The target is a CENP-V/GFA domain-containing protein.

Target sequence: MSNAALSGTCLCGACAFTAAPVGKSAGACHCGMCRRWSGGIYLAVDCGESVEFAKGAPVVAYKGSSWGERLFCRECGSSLVWQTQDGRNQHVSIQTFEDPGRFVVDSEIFIDRKPNSYALADVARAMTEAEVFAMFASKSEGGQ

Starting minibinder sequence: GDEKAYEELLKDPELRAMAENMAEEFARRNGGDPSRAQGILMAVDFLEPKQARVAILFINIMKERARRQ

Here is the predicted structure of the unmutated complex.
């Protein structure tokens, strides 16, 4: 069952899009890539593969790894979407939607990579880098 | 990078078995709430290629389970 599509935009408006979040839960990513790219905390909601940019939107992809990429506006630099390069797993900045307050930031990942200078209040669940990687650890002999 | 399309990943029985095992372990640790897997897929930025493929399958399995609940 699909969720309702919402409108999102970059700071300058040139990158307009629609996306359908899978729910109201948003997560915070504190990894170094997300911090440098967003200039703060990347707060994102899973939108599946539903992101559709308006024709002619000046969207640029930065392929910072073999599997992931970060979409941003060429004109204003706004960070918009982290996604797998096949486009099947799109995590959209909640800040791009008209009402970011509709989402609940209820998880943080890479919490041990967060600078000590700030914190989010009342987030129910946090995972360190090691905890995140443990979820993906192989059962084979080699491990990371 | 140079990875299989998602549909081709579904056809690899070794990768699918690993992803299903990961989903069972995740459920055991997290009380069966598949929504708690959301967002962690960003870790593929740091995973080796085989692990990244398994993680992609795992997340899509978890999303499918959440959608059907």

All structures and binding outcomes here are computed, not measured.

## N30H and Q51E

What word describes the effect of the binder mutations N30H and Q51E? Neutral, by prediction. Position 30 has no stable target contact either way. E51 loses the hydrogen bond from Q51 to the target's F136 backbone, suggesting that this bond is dispensable. The starting design remains the parent sequence.

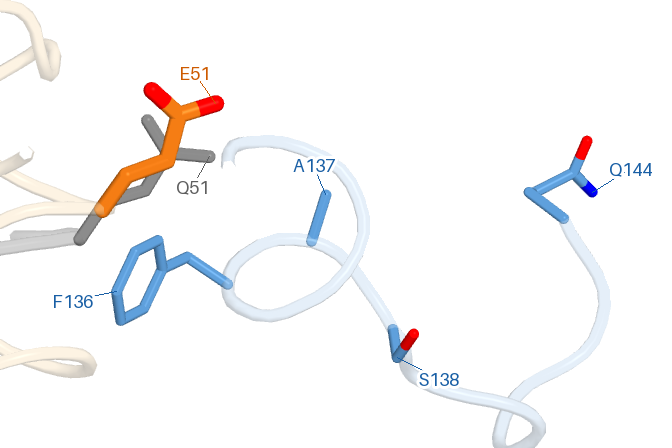
Q51E near target F136, A137 and S138, with the old side chain gray, the new one orange and target residues blue. Each close-up shows one of several predicted models, with close polar atoms joined by dashes; the discussion ignores those that don't recur across predictions.

## F46H

Any binding penalty from F46H? None is predicted, and no bonus either, so it is not kept. Histidine lies against the same target residues as phenylalanine: C31, M33, F110 and F133. This largely nonpolar patch apparently accepts a more polar ring.

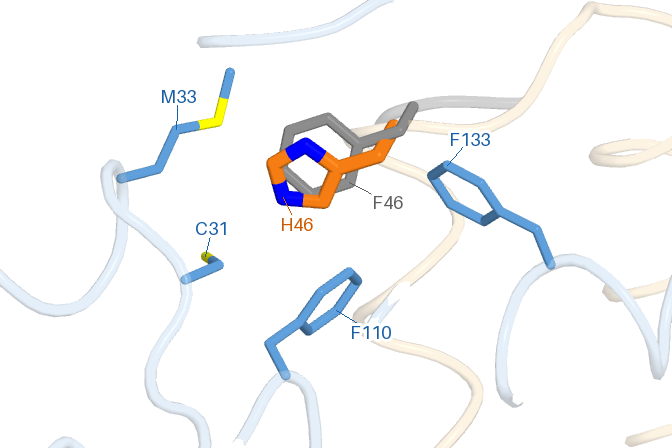
F46H with target C31, M33, F110 and F133.

## E3N

Does E3N enhance binding? No, predicted binding is essentially unaltered, and the parent sequence stands. The glutamate has no lasting contact and the asparagine only grazes target D86, so the charge here probably matters little.

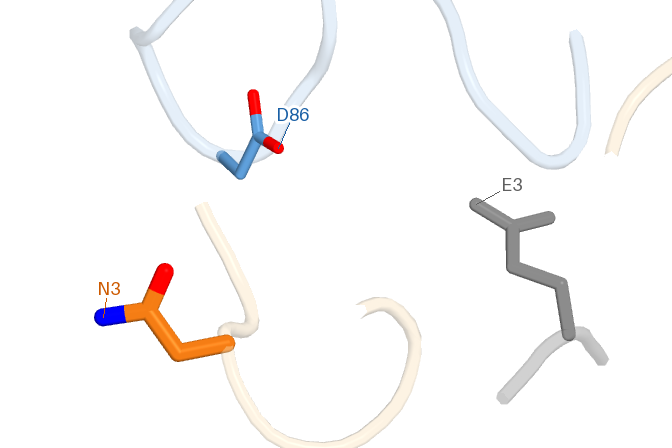
E3N near target D86, with the old binder laid onto the new pose.

## Y6R and M18E

What is the binding consequence of Y6R with M18E? Little or none is predicted, and neither is kept. Binder Y6 rests against target R88, whereas R6 puts a like charge beside it. Meanwhile, E18 hydrogen-bonds to target S138, which M18 only brushes. A loss and a gain may cancel.

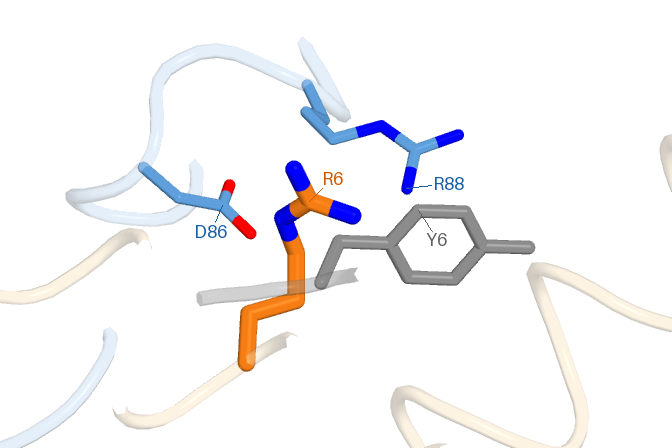
Y6R with target D86 and R88.

## M18F

Does M18F cost any binding? No, it brings a large predicted gain and enters the parent sequence. Where methionine skims target S138, phenylalanine settles against target F136, plausibly burying that greasy ring better. Elsewhere, binder D2 gains a salt bridge to target R88 and binder N21 a hydrogen bond to the target's A137 backbone, while contacts from binder M22, R36 and M42 thin out.

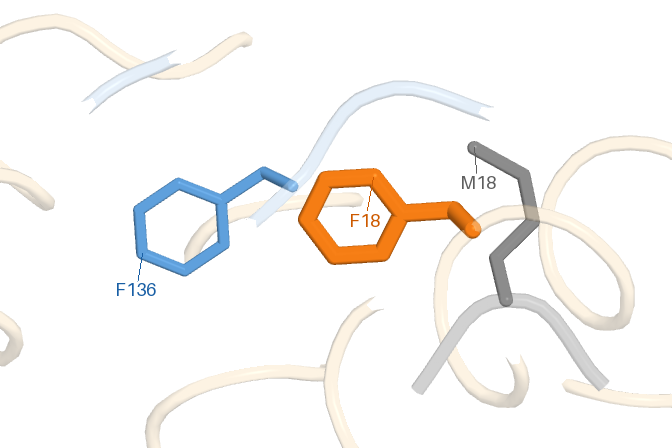
M18F beside target F136, with the old binder laid onto the new pose.

## Q38V

Does Q38V strengthen binding? No, predicted binding falls sharply. In the parent sequence, Q38 hydrogen-bonds to the target's A44 backbone and leans on target H91. Valine hardly reaches H91, and its short, nonpolar side chain cannot make that bond, which likely explains the loss.

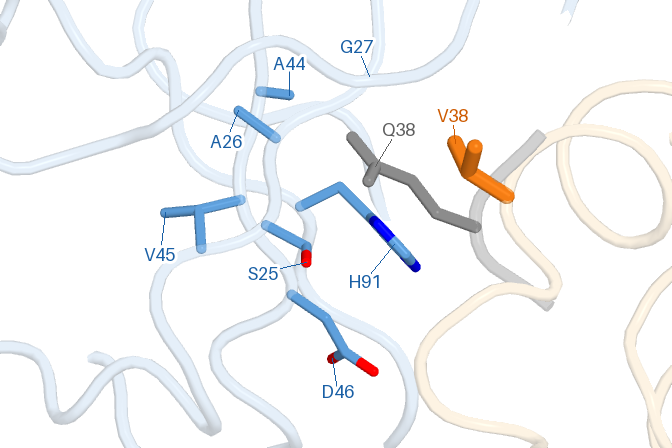
Q38V with target A44, D46 and H91.

## F18V

How does F18V affect binding? A steep decline is predicted. The variant cannot be placed reliably on the target, so its contacts are unknown. Valine is presumably too small to replace the ring lying against target F136.

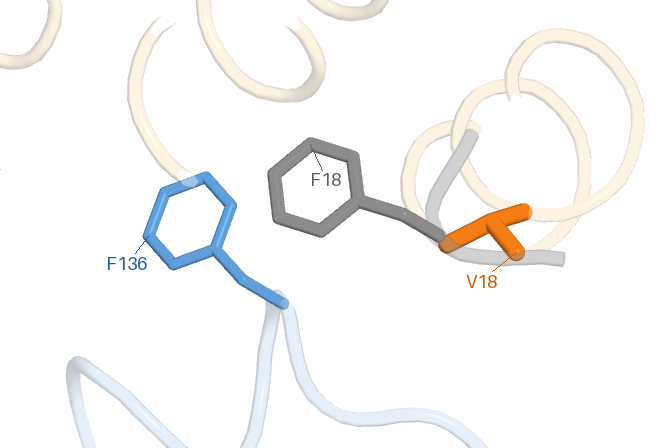
F18V beside target F136, with the variant laid onto the earlier design's pose.

## A17E and M42H

Any penalty from A17E with M42H? None; the model predicts a bonus, and both join the parent sequence. E17 turns a faint contact with target S138 into a hydrogen bond. Binder M42 sits against target C29, Y42 and W82; H42 keeps W82, reaches target I109 and hydrogen-bonds to target H91. Either new polar link could help, but their effects cannot be separated.

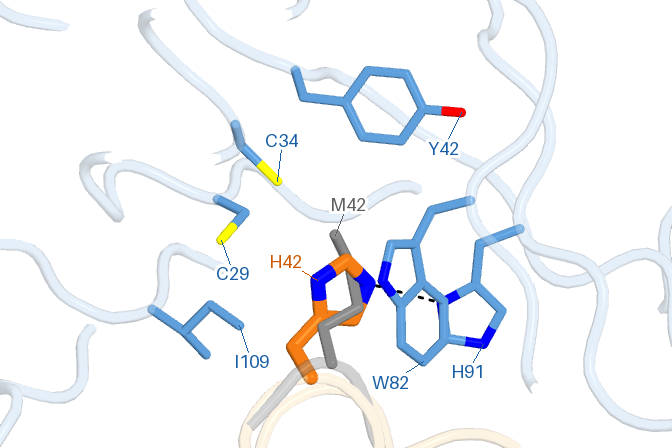
M42H among target C29, Y42, W82, H91 and I109.

## R67V

Does R67V improve binding? No, modelled binding stays about level, and the mutation is left out. Valine gives up the arginine's marginal contact with target E49. A salt bridge appears between binder E64 and target R88, without evident benefit.

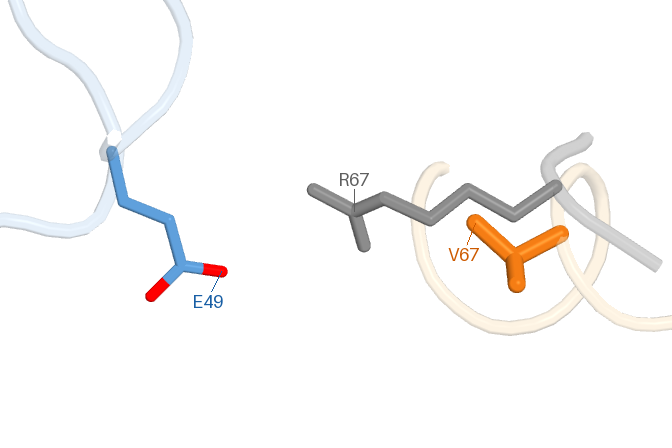
R67V near target E49.

## N21R

What does N21R do to predicted binding? Weakens it. On the binder's second helix, N21 nestles against target F136 and A137 and hydrogen-bonds to the A137 backbone. Arginine only skirts target M135, A137 and S138, suggesting that the compact amide fits better.

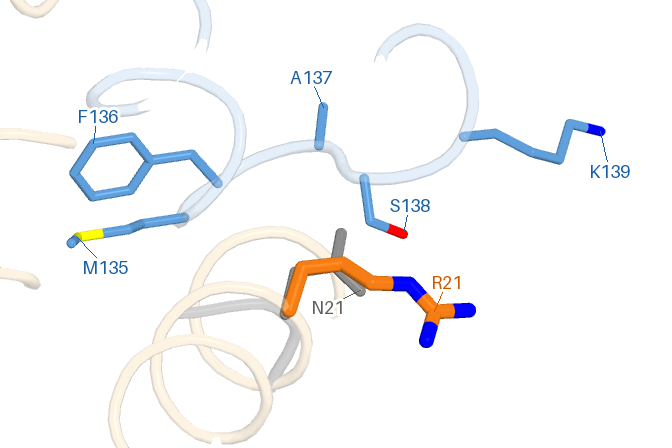
N21R with target M135, F136, A137 and S138.

## F46G

Is there a binding penalty for F46G? Yes, a heavy predicted one. Glycine loses the ring's contacts with target C31, M33, F110 and F133, and may also loosen the binder's third helix. Since histidine is tolerated here in the starting design, filling this patch seems to matter more than having phenylalanine itself.

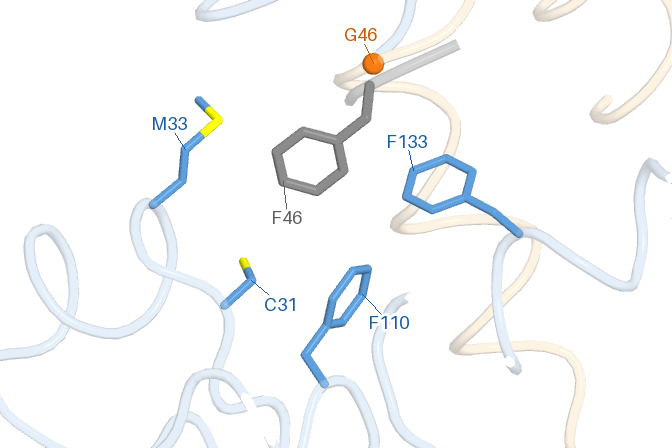
F46G with target C31, M33, F110 and F133.

## A43K and P49I

Do A43K and P49I enhance binding? No, predicted binding is much poorer, and no dependable complex emerges. In the parent sequence, A43 tucks against target F136, while P49 meets target S66 and makes a backbone hydrogen bond to target W67. Lysine may crowd the interface, or losing proline may reshape the fourth helix; either mutation could be responsible.

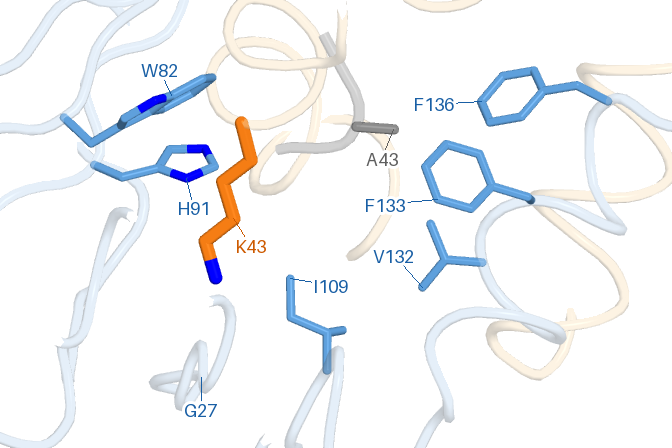
A43K near target W82, F133 and F136, with the variant laid onto the earlier design's pose.

## G39A

Which word sums up G39A? Improvement, as predicted, so it is carried forward. Glycine only brushes target I109, V132 and M135, whereas alanine rests on target M127. Neighbouring binder Q38 gains hydrogen bonds to target S107 and the target's A28 backbone. The added methyl may both fill a gap and steady the third helix.

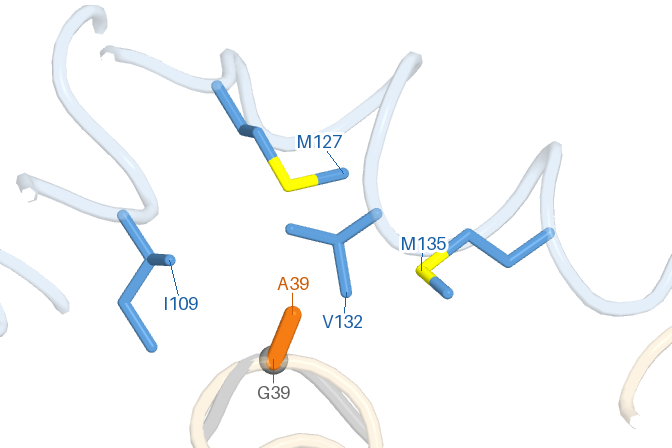
G39A with target I109, M127, V132 and M135.

## Q38I

Any cost to Q38I? Yes, binding is predicted to weaken. Isoleucine stays against target G27 but loses glutamine's contact with target I109 and its hydrogen bonds to target A28 and S107. As with valine, a branched hydrocarbon seems a poor substitute for the amide.

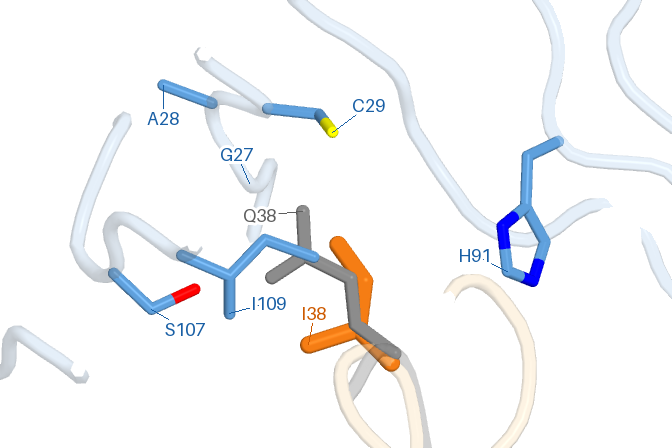
Q38I with target G27, A28, S107 and I109.

## E25M and L47K

Does combining E25M and L47K help binding? No, predicted binding drops greatly, and the variant's placement is uncertain. In the parent sequence, E25 lies along target M135, and the loop residue L47 meets target F133 and F136. A charge beside those rings is a plausible problem, though L47K is not tested alone.

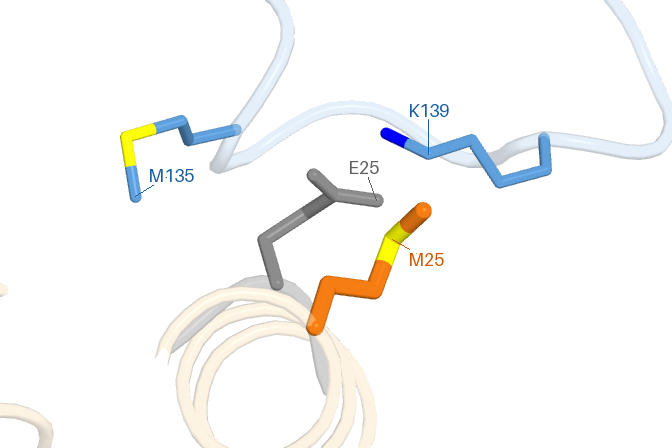
E25M near target M135 and K139, with the variant laid onto the earlier design's pose.

## F18L

What is the consequence of F18L? A large decline in predicted binding, with no reliable bound structure to inspect. Leucine is hydrophobic, but so are valine and methionine, and all fall well short of phenylalanine here. Target F136 appears to favor an aromatic partner.

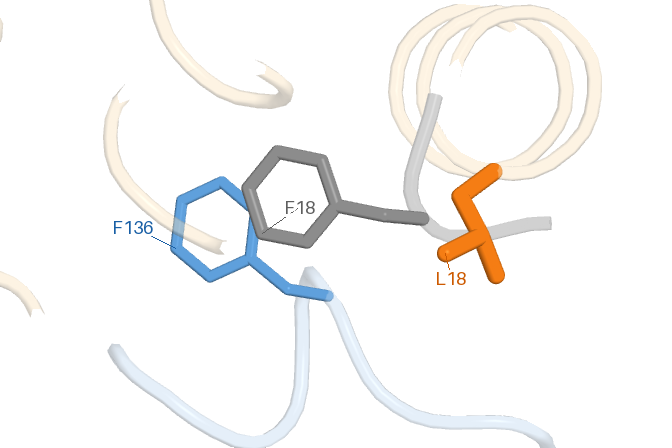
F18L beside target F136, with the variant laid onto the earlier design's pose.

## D45T

Does D45T carry a penalty? Yes, computed binding is weaker. Threonine still contacts target M33 and S65, but loses aspartate's salt bridge to target R70 and hydrogen bonds to target S65 and W82. The carboxylate probably supplies what a neutral group of similar size cannot.

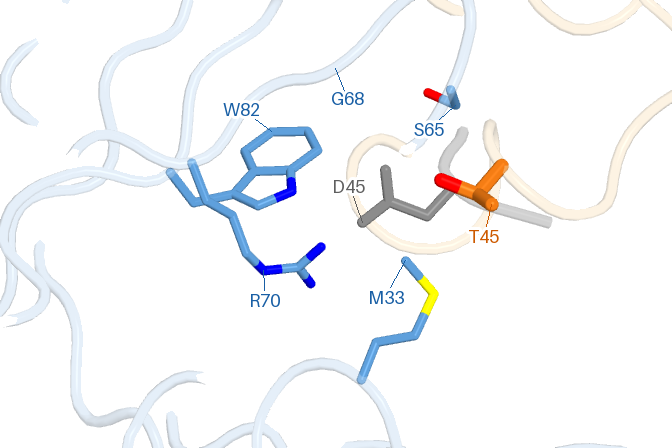
D45T with target M33, S65, R70 and W82.

## K63Y

Does K63Y enhance binding? No, it greatly reduces predicted binding. On the binder's fourth helix, lysine forms a salt bridge with target D46 and a hydrogen bond to target N89; tyrosine offers only a hydrogen bond to D46. Binder M22 and Q38 also lose hydrogen bonds to the target, so removing the charge pair may unsettle the wider interface.

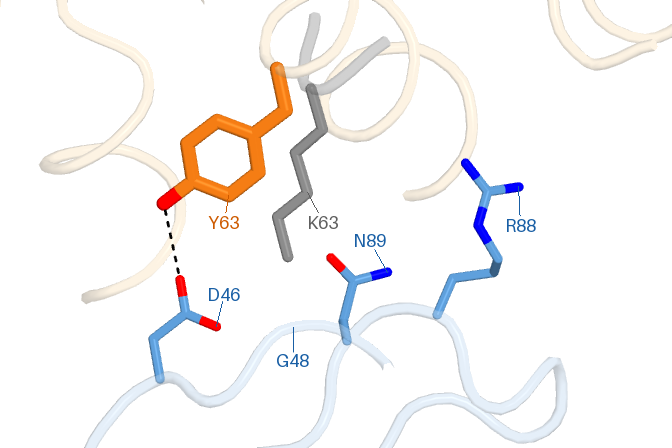
K63Y with target D46, R88 and N89.

## The resulting design

The best design carries A17E, M18F, G39A and M42H. It is predicted to bind far better than the start, with a confidently modelled interface.

Final sequence: GDEKAYEELLKDPELREFAENMAEEFARRNGGDPSRAQAILHAVDFLEPKQARVAILFINIMKERARRQ

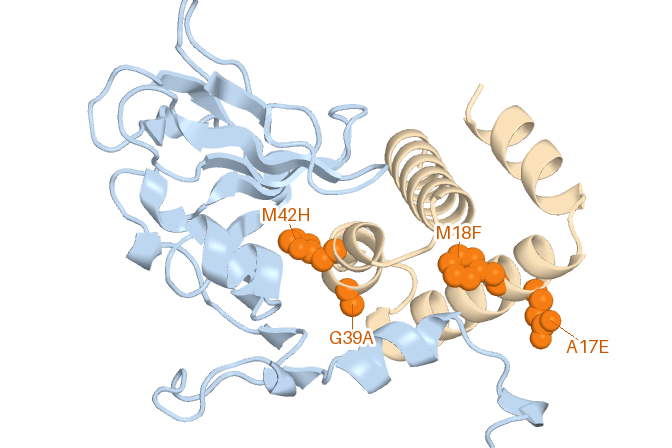
The final complex, with the target pale blue, the binder pale orange and side chains that differ from the start as orange spheres.

The predictions favor nonpolar cover for the target's F133, M135 and F136, with phenylalanine at binder position 18 accompanied by binder M22, I40, A43 and L47. They also favor a ring at binder position 46 and alanine over glycine at 39.

Among the binder's polar positions, they favor amides at 21 and 38 that reach the target's backbone, aspartate at 45 facing target R70, and lysine at 63 facing target D46. Binder E17 and H42 are supported only as a pair, while positions 3 and 67 appear tolerant.

The changes to avoid, by these predictions, are aliphatic residues at 18 or 38, arginine at 21, glycine at 46, loss of the charge at 45 or 63, and the paired mutations that put lysine at 43 or 47, beside the target's phenylalanines.